The binder covers a largely helical surface formed by the two ends and a middle stretch of its target, 2-oxo-4-hydroxy-4-carboxy-5-ureidoimidazoline decarboxylase from Actinomycetes.

Target sequence: MDVTEFNEMSDRAAEALIRPCAAIDSFVDALLAARPYADLATLLATAEAQAATWTMAEVDSALADHPRIGESLSREGSRESSSTDSSERAPAAASVAMSSSEQSGVDLTDEDLAARLRRGNRAYEERFGRIYLVRAAGRSTAELVEILEQRLGNDPVTESSVTAAQLGEIALLRLRGIFS

Starting minibinder, 94 residues: MSFFDRVLERLREKDPAAAERLQAYLERNPDKREALREIVEAANRNPSLYNNAGGFEALQGAFIYLKEEAMKDKELRAAMGAFYEALIELLKSQ

Backbone model:
């Protein structure tokens, strides 16, 4: 889509395209309020700068319905998204659809990698109280597992910053998909 | 006739009850009708919204968001799903 076309869309239509990129009210509101954009580079710079301001409360809220790496979720199989808090705006369902495309390169046929991923995810959630979030697009299963095992060694403050940065990377990737 | 109207007509041909249900909803909710029309017309003008993985997922995500606003009504939700299928059929047939 051309950015000039996005500039002319109603707020409701523009929100429907943006919210699946990151289900954070401050993000959606900032991107709508900064219209019109001169070009895609300006839109992406605005999105990147705004994402750098996210609080961990905003990040954690957006992660509540995000699938784990290796969870190939359909709408029928998503038990975690049955939470009443996530149903009001359908951000979980839209995030699941985009997550499936982003994980298309994830291969779990290697049982050793799959076991490491399961152990790593469990240890990560036990230690940090949130899911392991990483930009999976363009990465192999082995790379994602290695990153997980390295990040398990981070202190909680560092890991919070890394998590927020990964959510911002994912949001920018999704925006590029709209405007490609 | 607009491309949005063509999608509604395709839906009417395939599932008249779904088309009637959706049209009645959209008549009662003109802001949602306009938003849906805008997304559908944008998809028609922008093959990237359905020709590559990122763009296709963004279009699907937008439809899921609008469909979830109608989640209180199972029949309306099903009609939105049928509309999305009719849209994709028309876009891919061009």
């Amino acid at each position: 889509m051309d950015v000039t076309e996005f500039n002319e869309m109603s707020d409701r239509a523009a929100e429907a395209l943006i919210r699946p990129c990151a289900a954070i009210d401050s993000f959606v509101d900032a991107l709508l309020a900064a219209r019109p954009y001169a070009d895609l580079a300006t839109l992406l710079a605005t999105a990147e700068a705004q994402a750098a301001t996210w609080t961990m409360a905003e990040v954690d809220s957006a992660l509540a319905d995000h699938p784990r790496i290796g969870e190939s979720l359909s709408r029928e199989g998503s038990r975690e998204s049955s939470s009443t808090d996530s149903s009001e705006r359908a951000p979980a369902a839209a995030s699941v659809a985009m997550s499936s495309s982003e994980q298309s390169g994830v291969d779990l046929t290697d049982e050793d990698l799959a076991a490491r991923l399961r152990r790593g995810n469990r240890a990560y959630e036990e230690r940090f109280g949130r899911i392991y979030l990483v930009r999976a697009a363009g990465r192999s299963t082995a790379e994602l597992v290695e990153i997980l095992e390295q990040r398990l060694g981070n202190d909680p403050v560092t890991e919070s910053s890394v998590t927020a940065a990964q959510l911002g990377e994912i949001a920018l990737l999704r925006l590029r998909g709209i405007f490609s | 006739m607009s491309f949005f109207d063509r999608v509604l007509e395709r839906l009417r041909e395939k599932d008249p009850a779904a088309a009637e249900r959706l049209q009645a909803y959209l008549e009662r909710n003109p802001d949602k009708r306009e938003a849906l029309r805008e997304i559908v017309e944008a998809a028609n003008r922008n093959p990237s919204l359905y020709n590559n993985a990122g763009g296709f997922e963004a279009l699907q995500g937008a439809f899921i968001y609008l469909k979830e606003e109608a989640m209180k009504d199972k029949e309306l939700r099903a009609a939105m799903g049928a509309f999305y299928e009719a849209l994709i059929e028309l876009l891919k047939s061009q």

All structures and binding effects here are computed, not measured. Every edit is in the binder, and each mutant is made from, and compared with, the best design so far.

Problem: If E68Y went into the binder, would the predicted complex be more or less stable?

Solution: More stable, and the edit is kept. In helix 5, E68 has no lasting contact, whereas tyrosine hydrogen-bonds to target E88 and lies against target A90 and A93. Its ring probably covers these small nonpolar residues better than a carboxylate can.

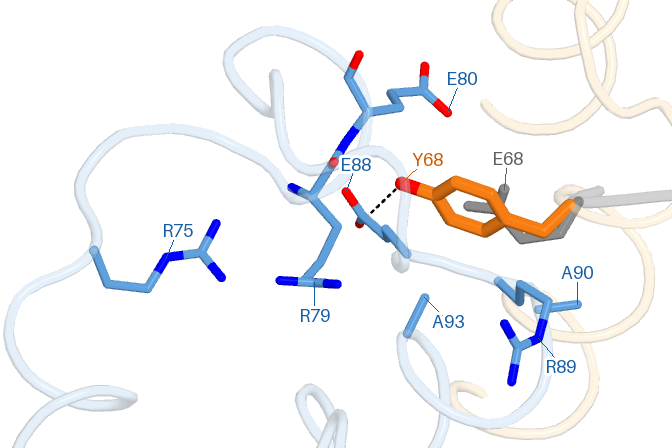
E68Y near target E88, A90 and A93, with the old side chain gray, the new one orange and target residues blue. Each close-up shows one of several predicted models, with close polar atoms joined by dashes; the description keeps to bonds found in a majority of the models.

Problem: Explain what A35Y and E69M do to predicted binding.

Solution: They impair it greatly, leaving no reliable pose. A35 in helix 3 sits against target R12 and A13, where tyrosine may not fit. E69 only grazes target A90, but neither edit is tested alone.

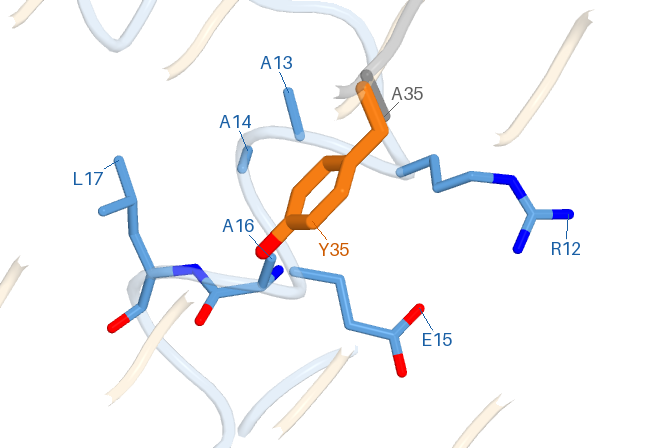
A35Y overlaid on the earlier pose, near target R12 and A13.

Problem: Does L66I with A78W improve predicted binding?

Solution: No, it makes binding far worse. Isoleucine loses the contact L66 has with target A16. In helix 6, W78 reaches target G77 and S78, which alanine does not, but the pose shifts and binder A62 and Y65 lose packing. Either isoleucine's branching or tryptophan's bulk could be responsible.

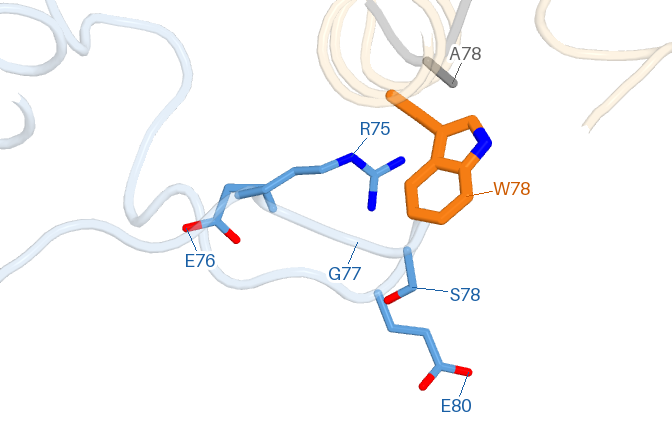
A78W near target G77 and S78.

Problem: True or false: A42N with L49V is predicted to cost the binder some binding.

Solution: True, much is lost, and the binder cannot be placed with confidence. A42 in helix 3 brushes target E5 and M9, and L49 in helix 4 brushes target M1 and I178. Such light contacts do not explain so large a loss.

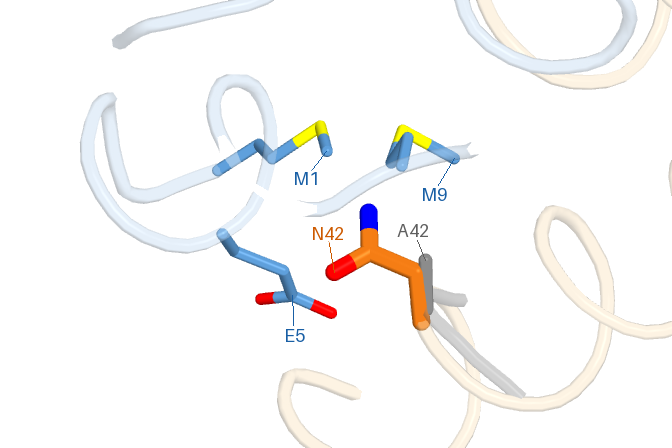
A42N overlaid on the earlier pose, near target M1, E5 and M9.

Problem: Is predicted binding lost with E57A and A70F?

Solution: No, it's gained, and both helix 5 edits carry forward. A57 gives up glutamate's hydrogen bond to target S101, while F70 rests against target R12, which A70 does not reach. Aromatic rings pair well with arginine, though the edits share the credit here.

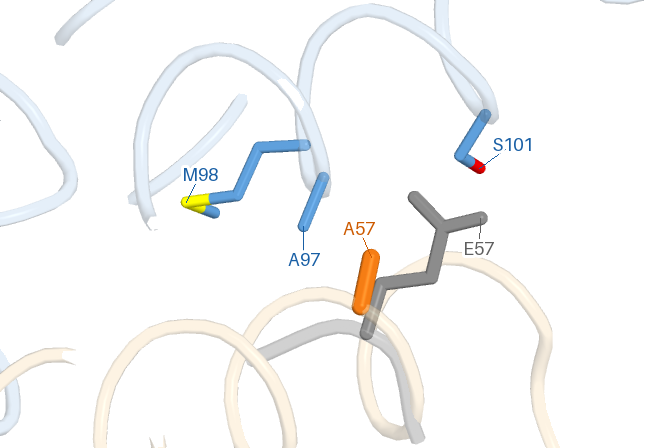
E57A near target A97, M98 and S101.

Problem: Might you tell me whether Y25F and K32E make this a weaker predicted binder?

Solution: Not weaker, just about equivalent, so neither is kept. Position 25 in helix 2 stays off the interface. In helix 3, E32 replaces a lysine that skims target R12 and forms a salt bridge there, but binder D31 loses its own. One bridge may simply replace the other.

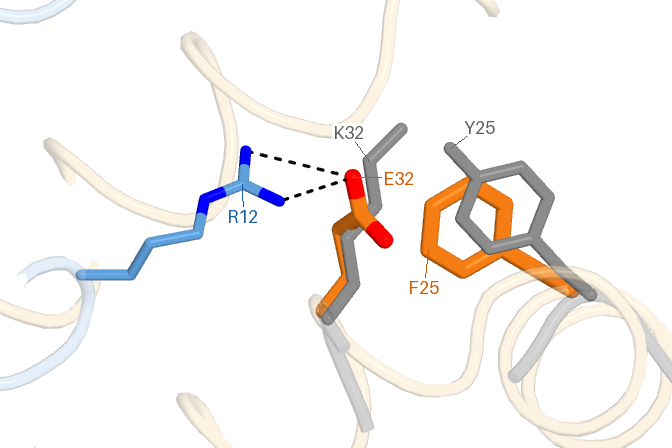
K32E and Y25F, with target R12.

Problem: If E38S and F70D went in, would the modelled complex be more or less stable?

Solution: Less stable. The short serine loses E38's hydrogen bonds to the side chain and backbone of target S10. D70 trades ring packing on target R12 for a salt bridge, while binder D31's bridge disappears. Either edit could account for the decline.

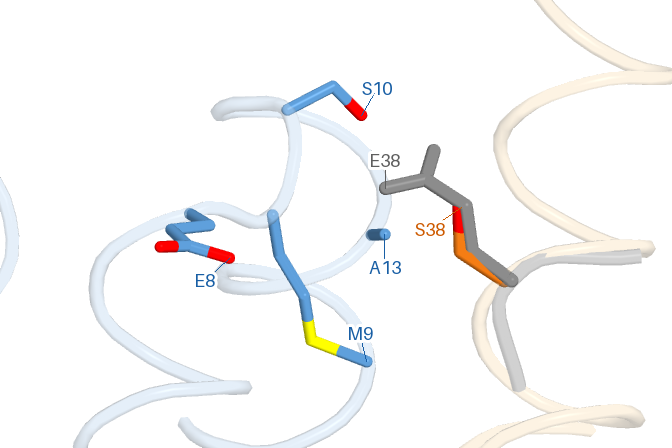
E38S near target M9, S10 and A13.

Problem: Explain what I39T does to predicted binding.

Solution: It impairs it severely, and no dependable pose emerges. I39 in helix 3 nestles against target A13 and L17. Threonine is smaller and puts a hydroxyl into this nonpolar patch, which likely undermines the packing.

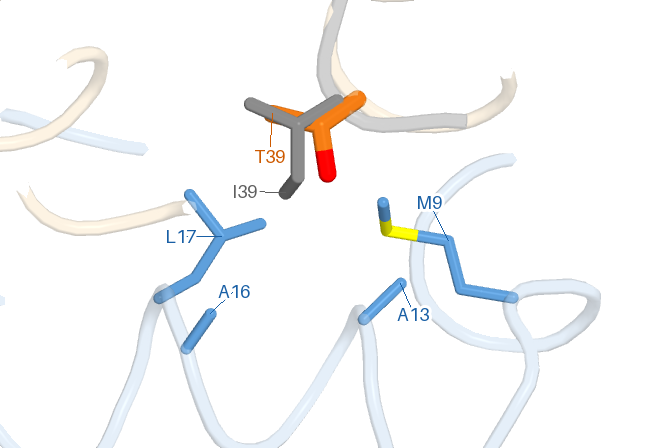
I39T overlaid on the earlier pose, near target A13 and L17.

Problem: Does L49Y with A58V improve predicted binding?

Solution: No, it's roughly neutral, and both are dropped. Y49 lies against target I178, which leucine only grazes, and hydrogen-bonds to its backbone. V58 keeps alanine's contact with target I178 and adds target G177. This patch seems to accept larger side chains without rewarding them.

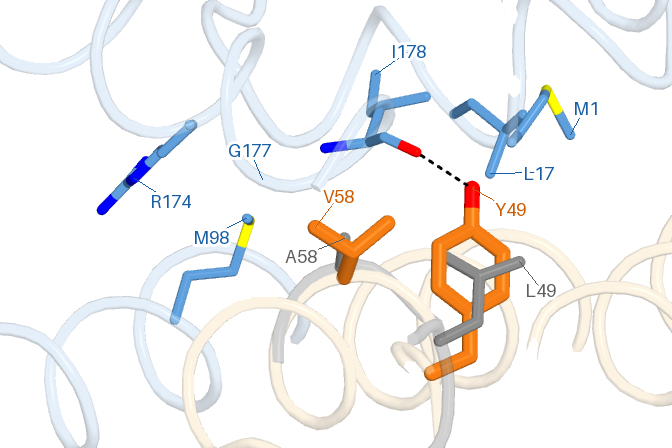
L49Y and A58V near target G177 and I178.

Problem: True or false: Y65N with L66K is expected to cost some binding.

Solution: True, a great deal, with no trustworthy pose remaining. In helix 5, Y65 hydrogen-bonds to target E15 and covers target A16 and R19, while L66 also meets target A16. A short amide and a charged lysine are probably poor substitutes on this surface.

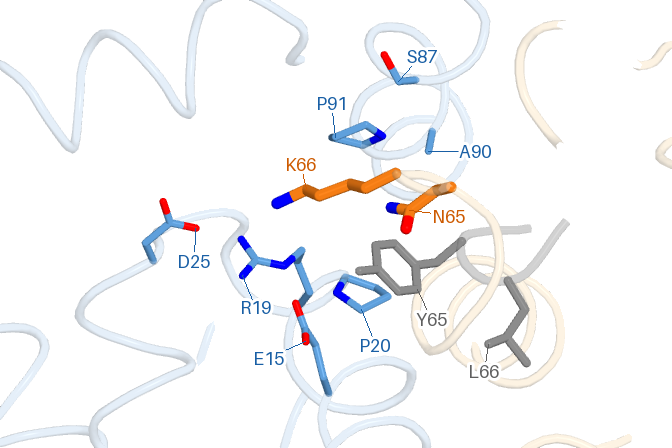
Y65N and L66K overlaid on the earlier pose, near target E15, R19 and P20.

Problem: Is predicted binding lost with R33K and Y65E?

Solution: Yes, it declines sharply. Position 33 has no lasting target contact either way. E65 touches target R19 and P20 but loses tyrosine's hold on target E15 and A16. Losing the ring and bringing an acid near target E15 is the likelier cause, although Y65E is not tested alone.

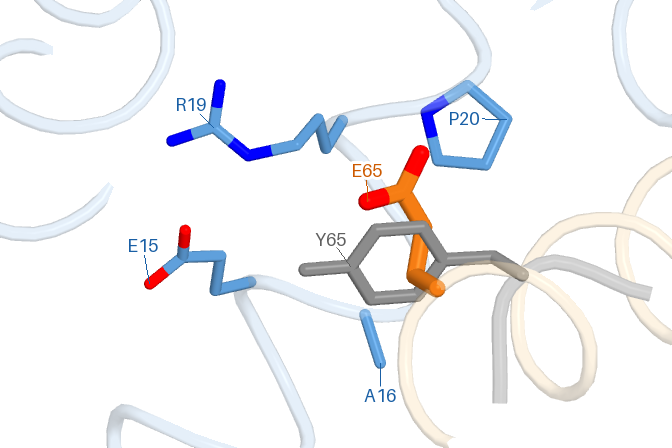
Y65E near target E15, A16, R19 and P20.

Problem: I was wondering whether E38Q and R77T make this a weaker predicted binder.

Solution: Not weaker, about the same, and neither is retained. Position 77 in helix 6 stays clear of the target. Q38 preserves glutamate's hydrogen bonds to target S10, suggesting that reach and hydrogen bonding matter more here than charge.

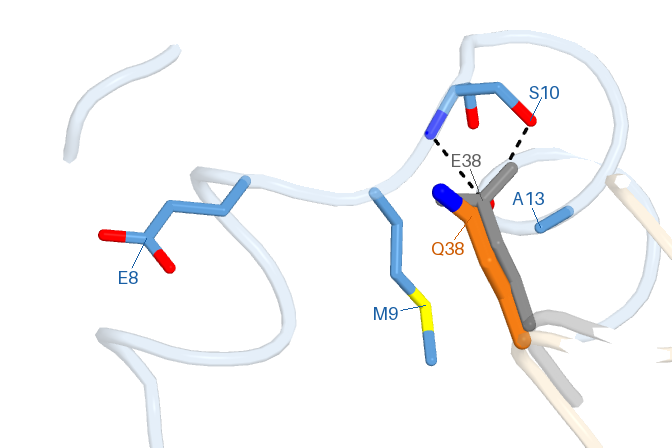
E38Q near target M9, S10 and A13.

Problem: If K32H and F70Y went in, would the predicted complex be more or less stable?

Solution: About equally stable, so the best design so far stands. H32 sits closer against target R12 than lysine does. Y70 keeps the ring contact with that arginine and adds a hydrogen bond, with no evident benefit.

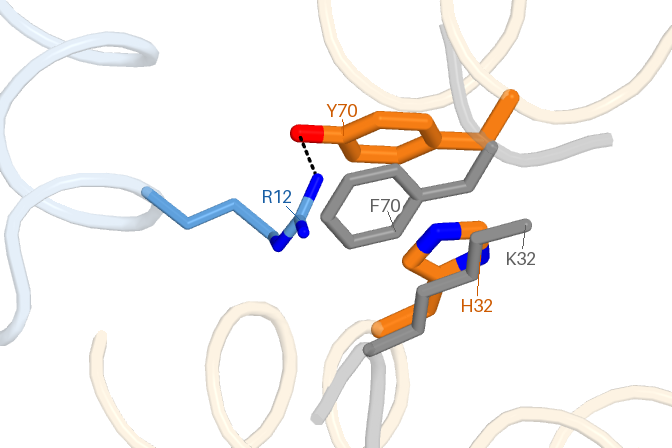
F70Y and K32H beside target R12.

Problem: Explain what A62V and I64E do to predicted binding.

Solution: They enhance it, and both carry forward. In helix 5, V62 settles against target L17, which alanine only brushes. E64 lies along target A93 and A97, where isoleucine meets target A93 and A94. Binder I39 loses its contact with target L17, and Y65 its hydrogen bond to target E15. Valine may fill the nonpolar space better, but its contribution is not isolated.

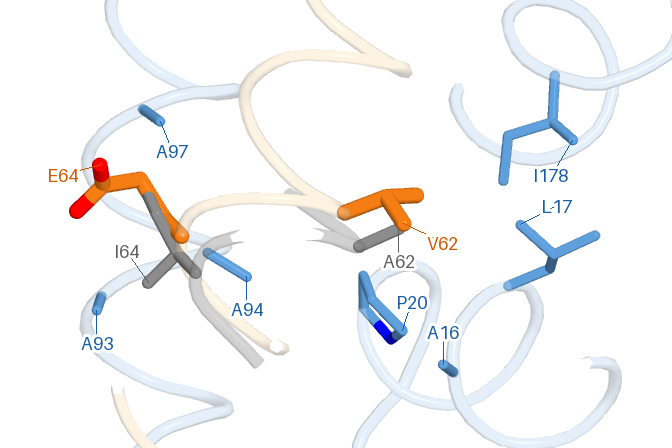
A62V and I64E near target L17, A93 and A97.

Problem: Does F70L improve predicted binding?

Solution: No, it makes binding worse. Leucine loses phenylalanine's contact with target R12, and binder D31 and A42 lose packing too. This single edit suggests that the arginine favors a flat aromatic ring, and that being hydrophobic is not enough.

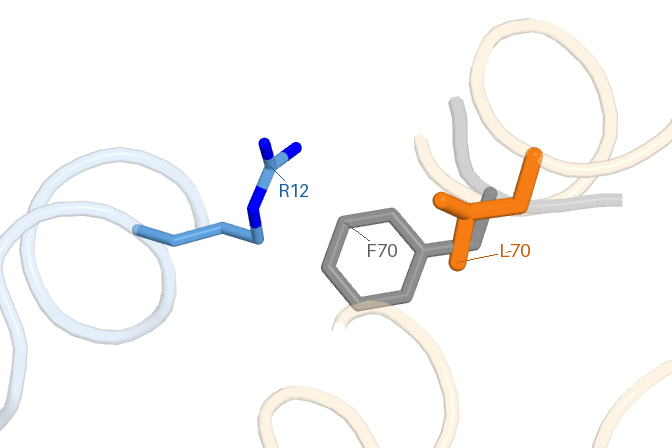
F70L beside target R12.

Problem: True or false: A42D with L66H is predicted to cost some binding.

Solution: True, the loss is large and the pose becomes uncertain. A42 lies against target M1, and aspartate there might be repelled by nearby target E5. L66 only skims target A16, so its contacts say little, and the blame cannot be divided.

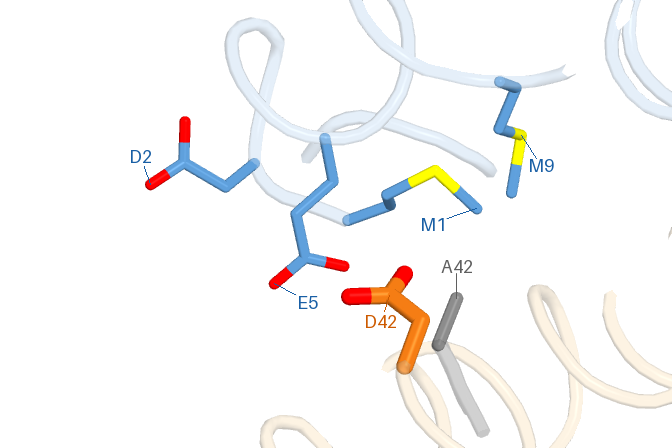
A42D overlaid on the earlier pose, near target M1, D2 and E5.

Problem: Is predicted binding lost with G61M?

Solution: Yes, it declines. In helix 5, G61 lightly touches target P20, A94, A97 and M98. Methionine presses against target P20, A97 and M98, but binder A42, N46 and A58 lose contacts with the target's two ends. The added bulk may nudge the binder out of place.

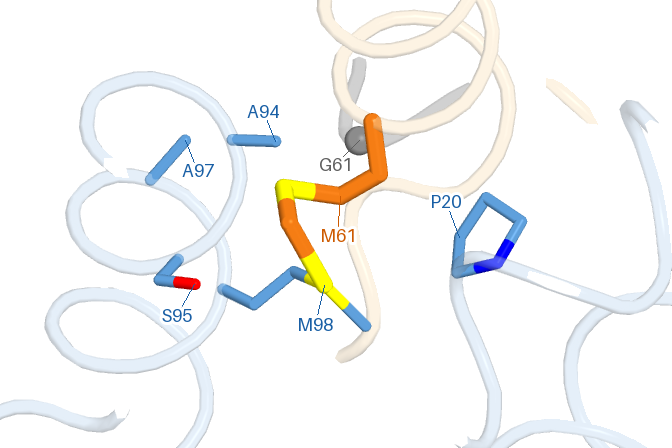
G61M near target P20, A97 and M98.

The best design overall carries E57A, A62V, I64E, Y68 from the E68Y edit, and A70F. It is predicted to bind far better than the start, with a confidently modelled interface.

Final sequence: MSFFDRVLERLREKDPAAAERLQAYLERNPDKREALREIVEAANRNPSLYNNAGGFAALQGVFEYLKYEFMKDKELRAAMGAFYEALIELLKSQ

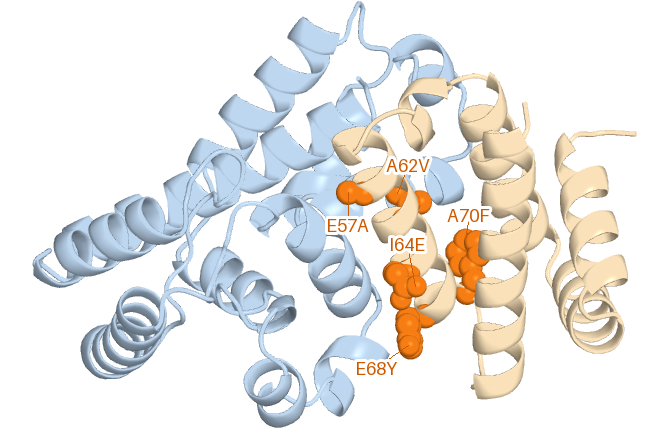
The final complex, with the target pale blue, the binder pale orange and side chains that differ from the start as orange spheres.

The predictions favor an interface carried by binder helices 3 and 5, with aromatic rings at three positions: Y68 over target A90 and A93, Y65 across target A16, R19 and P20, and phenylalanine or tyrosine at 70 against target R12. They also favor nonpolar I39 and V62 at target A13 and L17, and a long hydrogen-bonding glutamate or glutamine at 38 for target S10. Binder D31 and R45 supply salt bridges to target R12 and E5.

The predictions argue against threonine at 39, leucine at 70 and bulk at G61. They also favor leaving A35 and A42 small and keeping Y65 and L66, though that evidence comes from paired edits. Extra contacts around target R12 or I178 do not necessarily improve predicted binding.